The target is bS6, a protein of the small ribosomal subunit from Actinomycetota. Its binding site spans a β-sheet face, neighbouring loops, part of a helix and the C-terminal tail, mixing hydrophobic patches with charged side chains.

Target sequence: MRTYEAMVIVDSSLEEGDIQKAVDRFSTVVSDSGGEVKGVDRWGLRKFAYEIDHQKEGYYFVANFMASEEAIDDLRRVLQISDEYIRGKIVRPEYPASKPRS

The starting design is a helical minibinder of 86 residues: PSREELAERAIKLAVRLFDQSPEEQMVEAFERYMSEEQLRVLKSLSKDEMESLLKRVMGVPDKEAEFITRYFFNLMDEVEEYRRRR

This is the structural model for those sequences.
Amino acid sequence: MRTYEAMVIVDSSLEEGDIQKAVDRFSTVVSDSGGEVKGVDRWGLRKFAYEIDHQKEGYYFVANFMASEEAIDDLRRVLQISDEYIRGKIVRPEYPASKPRS
Amino acid sequence: PSREELAERAIKLAVRLFDQSPEEQMVEAFERYMSEEQLRVLKSLSKDEMESLLKRVMGVPDKEAEFITRYFFNLMDEVEEYRRRR
């Protein structure tokens, strides 16, 4: 089990109720895979922070959770095949943050 | 080009790859499209430097800059590992 953080973008053309179901589904996938969601931070409707397309916005949320490597593979698959998730990026917060670079 | 100019170019490319590449392809995308020089300059940044650059160049809010910074540092470690095996 390791700590992870995922930034997920939900299709904002969905009805608000369906957007919230997509947010809740992410947590369910984590739990069903034996993980534990520690928190969900809903950022709401946002335009893409980078210039990438003509015009694009989505509903953003960030989940903090614990999961096994197997659960992470399941989550990546869910993010890839599910129509409601435009994008998903997963990071482990553990990196050498205290080491200086010069 | 100055270190700052190289860092800015590398960040812009990194953000484009971050946005356009599927999660399972991110390591390969960075290894393939970012030069050794660009990767080296990104790895040379402190967390604060990268967050500031992301906020200034891309106009992202603090929380997003923090997430992307953690993501890129983690990713660059994975790219380094990937290169050693290939």
């Amino acid at each position: 089990m390791r700590t992870y953080e995922a930034m997920v973008i939900v299709d904002s053309s969905l009805e608000e109720g369906d957007i919230q179901k997509a947010v809740d589904r992410f947590s369910t996938v984590v739990s069903d895979s034996g993980g534990e969601v520690k928190g969900v931070d809903r950022w709401g409707l946002r335009k893409f922070a980078y210039e990438i397309d003509h015009q694009k916005e989505g509903y953003y949320f960030v989940a903090n959770f614990m999961a096994s490597e197997e659960a992470i593979d399941d989550l990546r698959r869910v993010l890839q095949i599910s129509d409601e998730y435009i994008r998903g990026k997963i990071v482990r917060p553990e990196y050498p943050a205290s080491k200086p670079r010069s | 080009p100055s270190r700052e100019e190289l860092a800015e170019r590398a960040i812009k490319l990194a953000v484009r790859l971050f946005d356009q590449s599927p999660e399972e392809q991110m390591v390969e995308a960075f290894e393939r499209y970012m030069s050794e020089e660009q990767l080296r300059v990104l790895k040379s940044l402190s967390k604060d430097e990268m967050e500031s650059l992301l906020k200034r160049v891309m106009g992202v809010p603090d929380k997003e800059a923090e997430f992307i910074t953690r993501y890129f540092f983690n990713l660059m470690d994975e790219v380094e590992e990937y290169r050693r095996r290939r």

At the start, binder helix 1 meets target Met7, Tyr50, Ile52 and Lys89, helix 2 meets target Arg76 and Gln80, and helix 5 lies across the sheet. Each design is made from, and compared with, the best so far, called the incumbent. All structures and effects on binding reported here come from computation, not experiment.

As a result of methionine in place of Lys63, predicted affinity is neither gained nor lost, and the incumbent stays. This helix 5 position still rests on target Trp43 but loses its salt bridge to target Asp41, while binder Glu64 loses one to target Arg46. These ion pairs may contribute little.

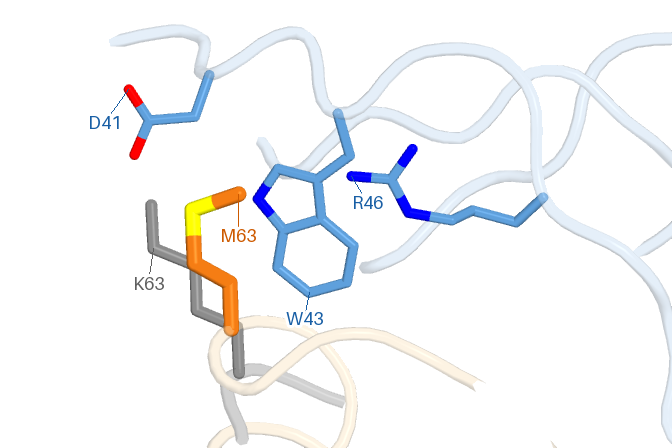
Binder Lys63 (gray) and its methionine replacement (orange), with target Asp41, Trp43 and Arg46 (blue). These views use one predicted model apiece and draw its polar contacts as dashes; the text follows the consensus of the predictions, so the two can differ.

Introducing aspartate in place of Glu23 raises predicted affinity, and the design becomes the incumbent. The glutamate, in helix 2, simply lies against target Arg76. Aspartate adds a salt bridge to it, contacts target Lys89 and hydrogen-bonds to the backbone of target Ile90. The shorter side chain apparently places the same charge more usefully.

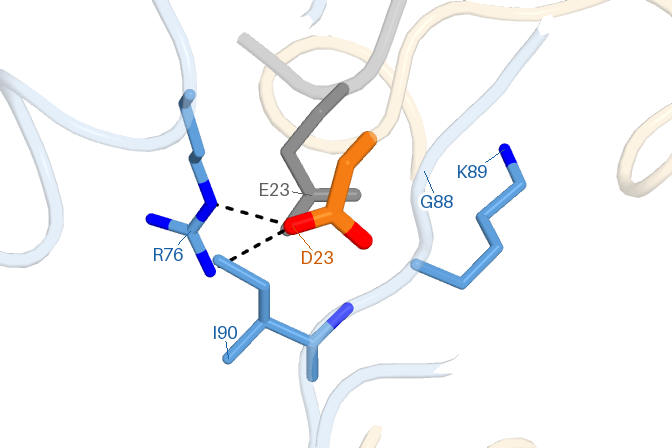
Aspartate in place of binder Glu23, with target Arg76, Lys89 and Ile90.

If tryptophans in place of Asp23 and Met26, serine in place of Pro61 and valine in place of Arg70 are tested together, the design should come out far behind the incumbent. No reliable binding arrangement emerges. Removing the salt bridges from binder Asp23 to target Arg76 and binder Arg70 to target Glu5 could be responsible, as could the added bulk, but no mutation is isolated.

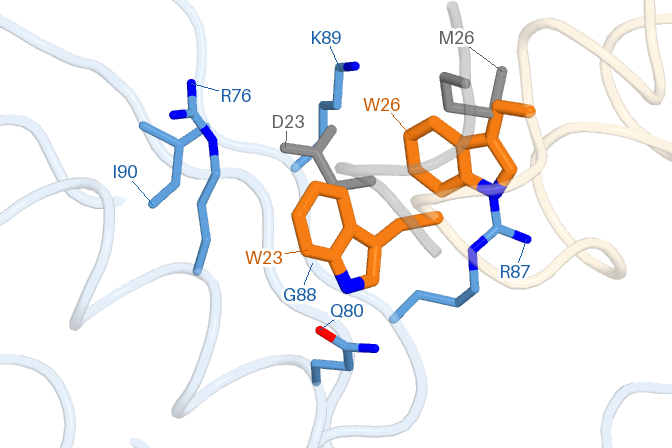
Tryptophans in place of binder Asp23 and Met26, with target Arg76, Gln80, Lys89 and Ile90.

With arginine in place of Lys43, serine in place of Glu64, asparagine in place of Phe67 and methionine in place of Glu80, predicted affinity falls sharply. The binder cannot be placed with confidence. In the incumbent, Phe67 of helix 5 covers target Glu5, Ala6, Met7, Lys89 and Val91, and Glu64 touches target Trp43, whereas binder Lys43 and Glu80 have no steady partner. Loss of the aromatic ring is a plausible but unproven cause.

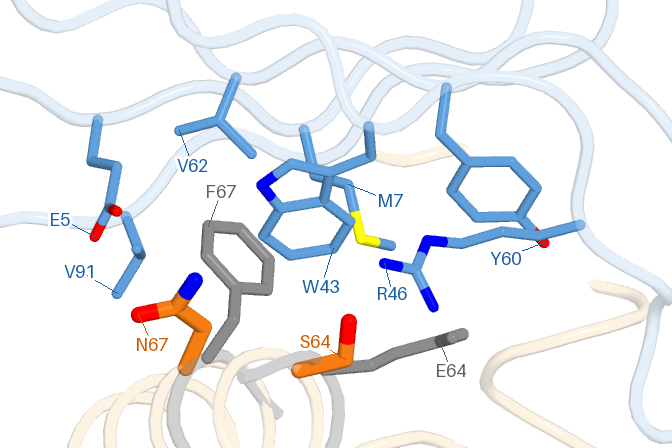
Asparagine and serine in place of binder Phe67 and Glu64, laid onto the earlier pose, with target Glu5, Met7, Trp43 and Val91.

The effect of tyrosine in place of Asp19 is to strengthen the modelled interaction, and it is carried forward. The backbone hydrogen bond from this helix 1 position to target Arg87 persists, and the ring now lies against target Ala49 and Ile52. That nonpolar patch probably suits an aromatic ring better than a carboxylate.

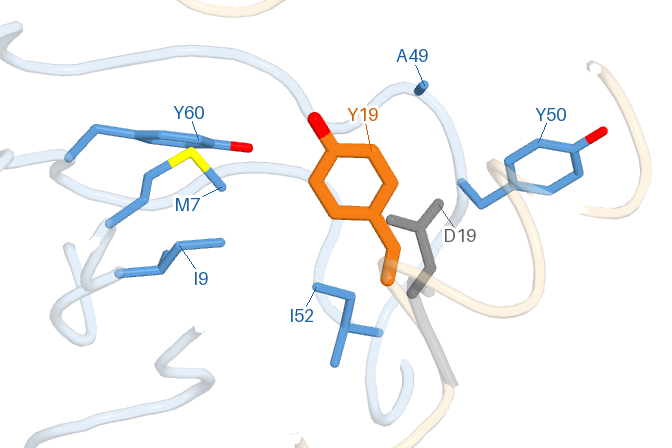
Tyrosine in place of binder Asp19, with target Ile9, Ala49, Tyr50 and Ile52.

With glutamine in place of Phe18, the binder is predicted to hold the target less firmly, so the incumbent stands. This helix 1 position keeps its packing and backbone hydrogen bond with target Lys89 but no longer covers target Met7, a likely cost of the polar side chain. Binder Asn74 also loses a hydrogen bond to the backbone of target Arg92.

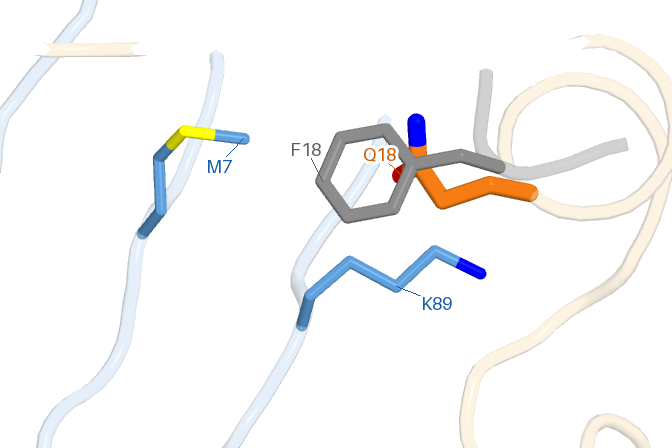
Glutamine in place of binder Phe18, with target Met7 and Lys89.

As a result of proline in place of Val15, predicted affinity drops. Valine rests against target Tyr50, which proline only grazes, and proline may also distort helix 1 because it lacks a backbone amide hydrogen. Binder Tyr71 loses contact with target Val91, and a new salt bridge from binder Asp77 to target Arg101 evidently does not compensate.

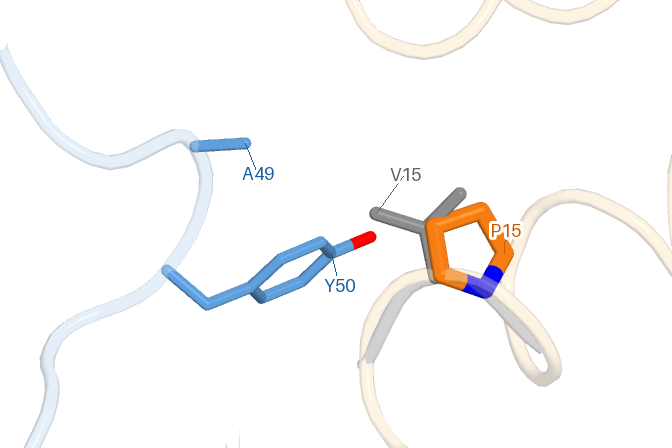
Proline in place of binder Val15, with target Ala49 and Tyr50.

Introducing glycine in place of Glu24 and aspartate in place of Glu31, both in helix 2, raises predicted affinity and gives a new incumbent. Position 24 gives up a hydrogen bond to target Gln80 and merely brushes target Arg76, while position 31 has no steady contact before or after. Binder Pro22 now meets target Gln80, and binder Lys47 and Thr69 meet target Tyr95, although binder Asn74 loses its bond to target Arg92. Glycine may let the binder settle differently, but neither mutation is tested alone.

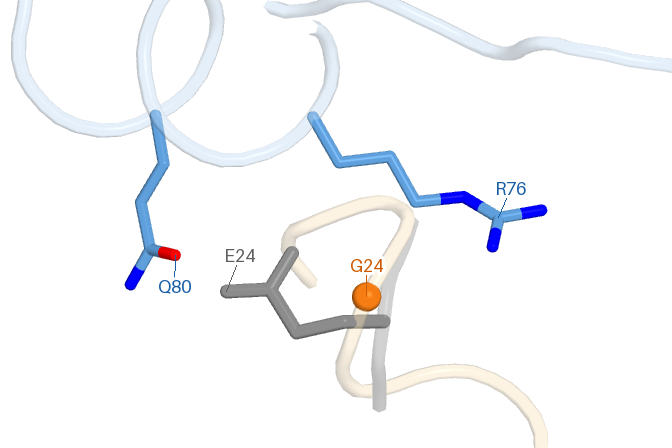
Glycine in place of binder Glu24, with target Arg76 and Gln80.

If arginine in place of Ser52 is tested, it should come out about level with the incumbent, and it is not kept. Neither side chain at this helix 4 position engages the target consistently, so the added charge appears to have no partner.

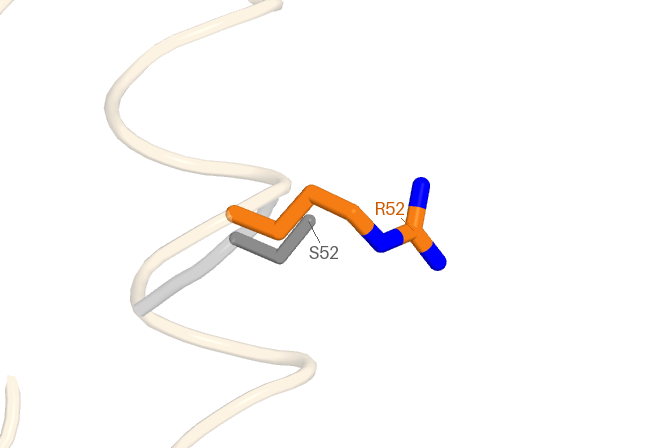
Arginine in place of binder Ser52, with no target residue close enough to draw.

When the binder carries glutamine in place of Val15, leucine in place of Pro22, tryptophan in place of Asp23 and methionine in place of Glu64, predicted affinity falls steeply. The modelled complex is too uncertain to assign contacts. The original residues meet target Tyr50, Gln80, Arg76 and Trp43, respectively, so several patches change at once. Tryptophan at position 23 again accompanies a large loss, which is suggestive but not conclusive.

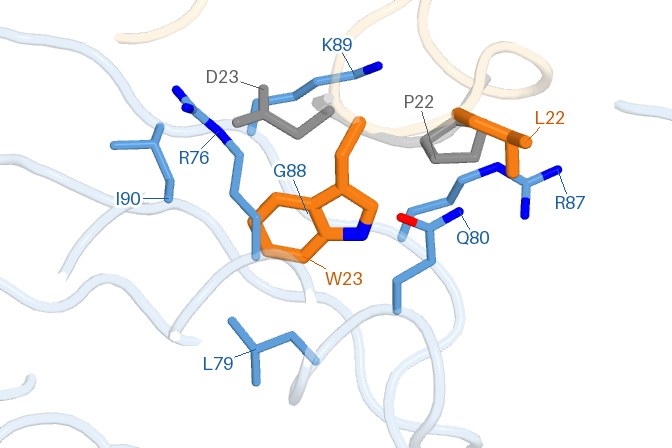
Tryptophan and leucine in place of binder Asp23 and Pro22, with target Arg76, Gln80, Lys89 and Ile90.

On its own, asparagine in place of Asp23 weakens the predicted interaction. It still touches target Lys89 but loses the packing and salt bridge with target Arg76 and the hydrogen bond to target Ile90. Binder Pro22, Arg70 and Tyr71 also lose contacts with target Gln80, Pro93 and Ile90, respectively. Since the two side chains are similar in size, the carboxylate itself seems to matter.

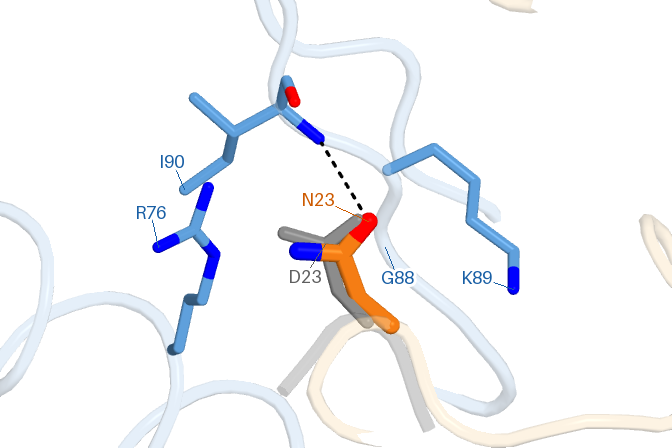
Asparagine in place of binder Asp23, with target Arg76, Lys89 and Ile90.

With aspartate in place of Ser21, the binder is expected to hold the target about as firmly, and serine stays. This loop residue bonds to target Lys89 through its own backbone in both designs, which probably explains the tolerance.

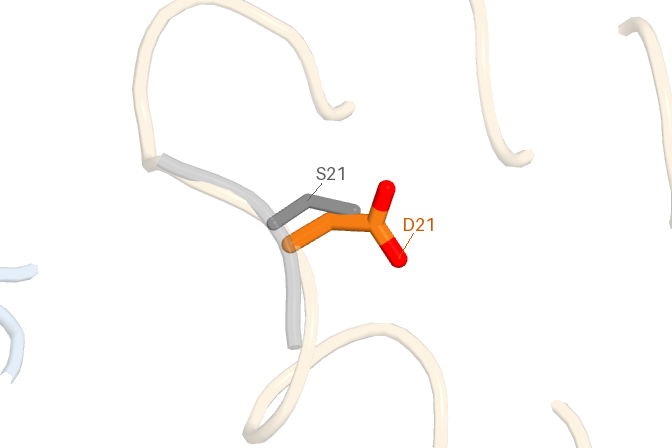
Aspartate in place of binder Ser21, shown without target residues.

As a result of glutamine in place of Phe18, now in an incumbent bearing Gly24 and Asp31, predicted affinity is essentially unchanged, and phenylalanine is retained. Contact with target Met7 is lost as before, but this time binder Tyr19 gains packing against target Phe48 and Tyr50. That may offset the loss, suggesting that the cost of this mutation depends on its background.

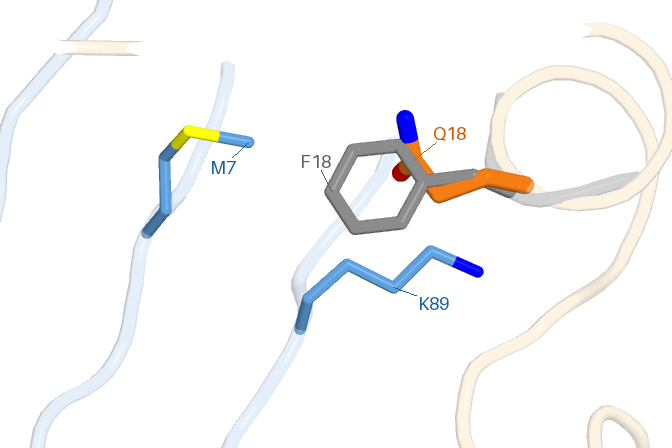
Glutamine in place of binder Phe18, beside target Met7 and Lys89.

Introducing glutamate in place of Arg16 keeps predicted affinity about level, leaving the incumbent unchanged. Both helix 1 residues lie against target Tyr50, and glutamate adds a hydrogen bond to it from its backbone. The sign of the charge seems unimportant here.

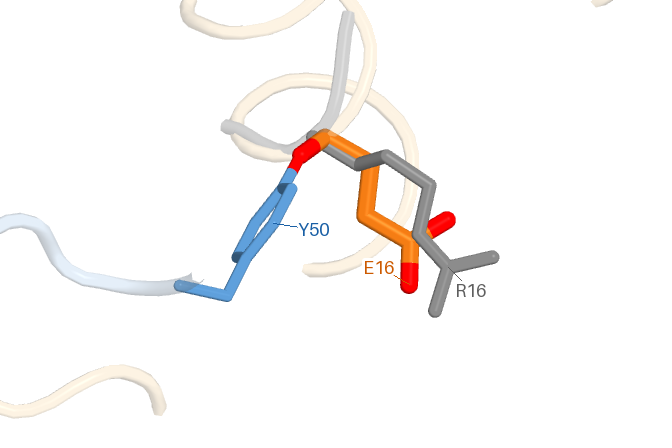
Glutamate in place of binder Arg16, with target Tyr50.

If threonine in place of Ser21, glutamate in place of Gln25, glutamine in place of Asn74 and leucine in place of Met76 are tested together, the design should come out ahead, and all four are kept. Position 21 retains its backbone bond to target Lys89, position 25 still skims target Gln80, and position 76 remains without a steady partner. In helix 5, position 74 keeps its contacts with target Val91 and the Glu94 backbone, and trades packing on target Pro96 for packing on target Arg92 and a hydrogen bond to that residue's backbone. Glutamine's longer reach may help, though the gain belongs to the set.

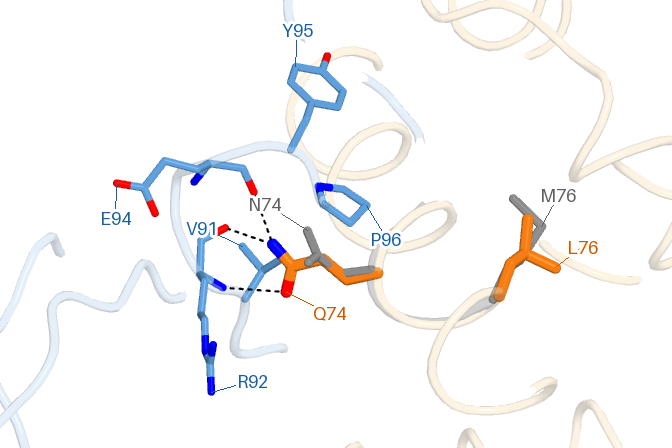
Glutamine and leucine in place of binder Asn74 and Met76, with target Val91, Arg92, Glu94 and Pro96.

When phenylalanine is put in place of Lys47, predicted affinity falls, and the incumbent stands. The lysine, in helix 4, runs along target Tyr95, Lys99 and Arg101 and hydrogen-bonds to the backbone of target Pro100. Phenylalanine packs only against Arg101 and bonds to Pro100 backbone to backbone. Binder Glu78 gains a salt bridge to target Arg92, but binder Gln74 loses its bond to target Glu94 and binder Asp77 leaves target Pro96. A flexible side chain probably follows this tail better than a rigid ring.

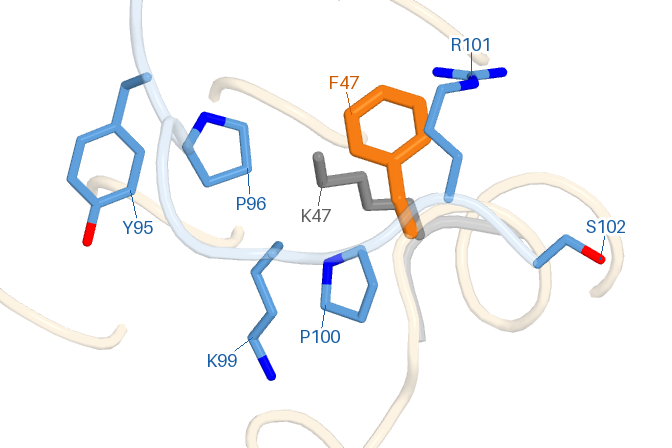
Phenylalanine in place of binder Lys47, with target Tyr95, Lys99, Pro100 and Arg101.

The best design overall carries Tyr19, Thr21, Asp23, Gly24, Glu25, Asp31, Gln74 and Leu76. It is predicted to bind far better than the starting design, with a confidently modelled interface.

Final sequence: PSREELAERAIKLAVRLFYQTPDGEMVEAFDRYMSEEQLRVLKSLSKDEMESLLKRVMGVPDKEAEFITRYFFQLLDEVEEYRRRR

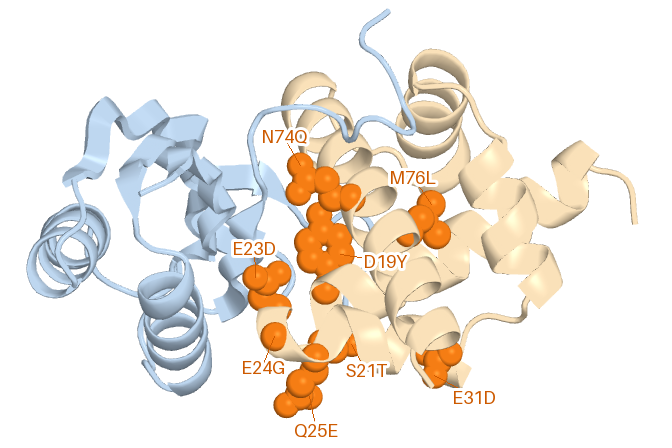
The final complex, with the target pale blue, the binder pale orange and side chains that differ from the start as orange spheres.

Against this target, the predictions favor aromatic side chains on the hydrophobic patches: binder Phe67 and Tyr71 over the sheet around target Lys89 and Val91, and binder Tyr19 against target Ile9 and Ile52. Binder Phe18 on target Met7 helps in one background and is replaceable in another. The clearest polar preference is aspartate at binder position 23, linking target Arg76 and the Ile90 backbone, where both glutamate and asparagine fare worse. Along the target's tail, the predictions favor a flexible lysine at binder position 47. Binder Gly24 and Gln74 are supported only as parts of combined mutations.

The predictions disfavor proline at binder position 15 and phenylalanine at 47, as well as the combinations that put tryptophan at 23 or remove the ring at 67. The single mutations that alter charge at binder positions 16, 21, 52 and 63 make little predicted difference.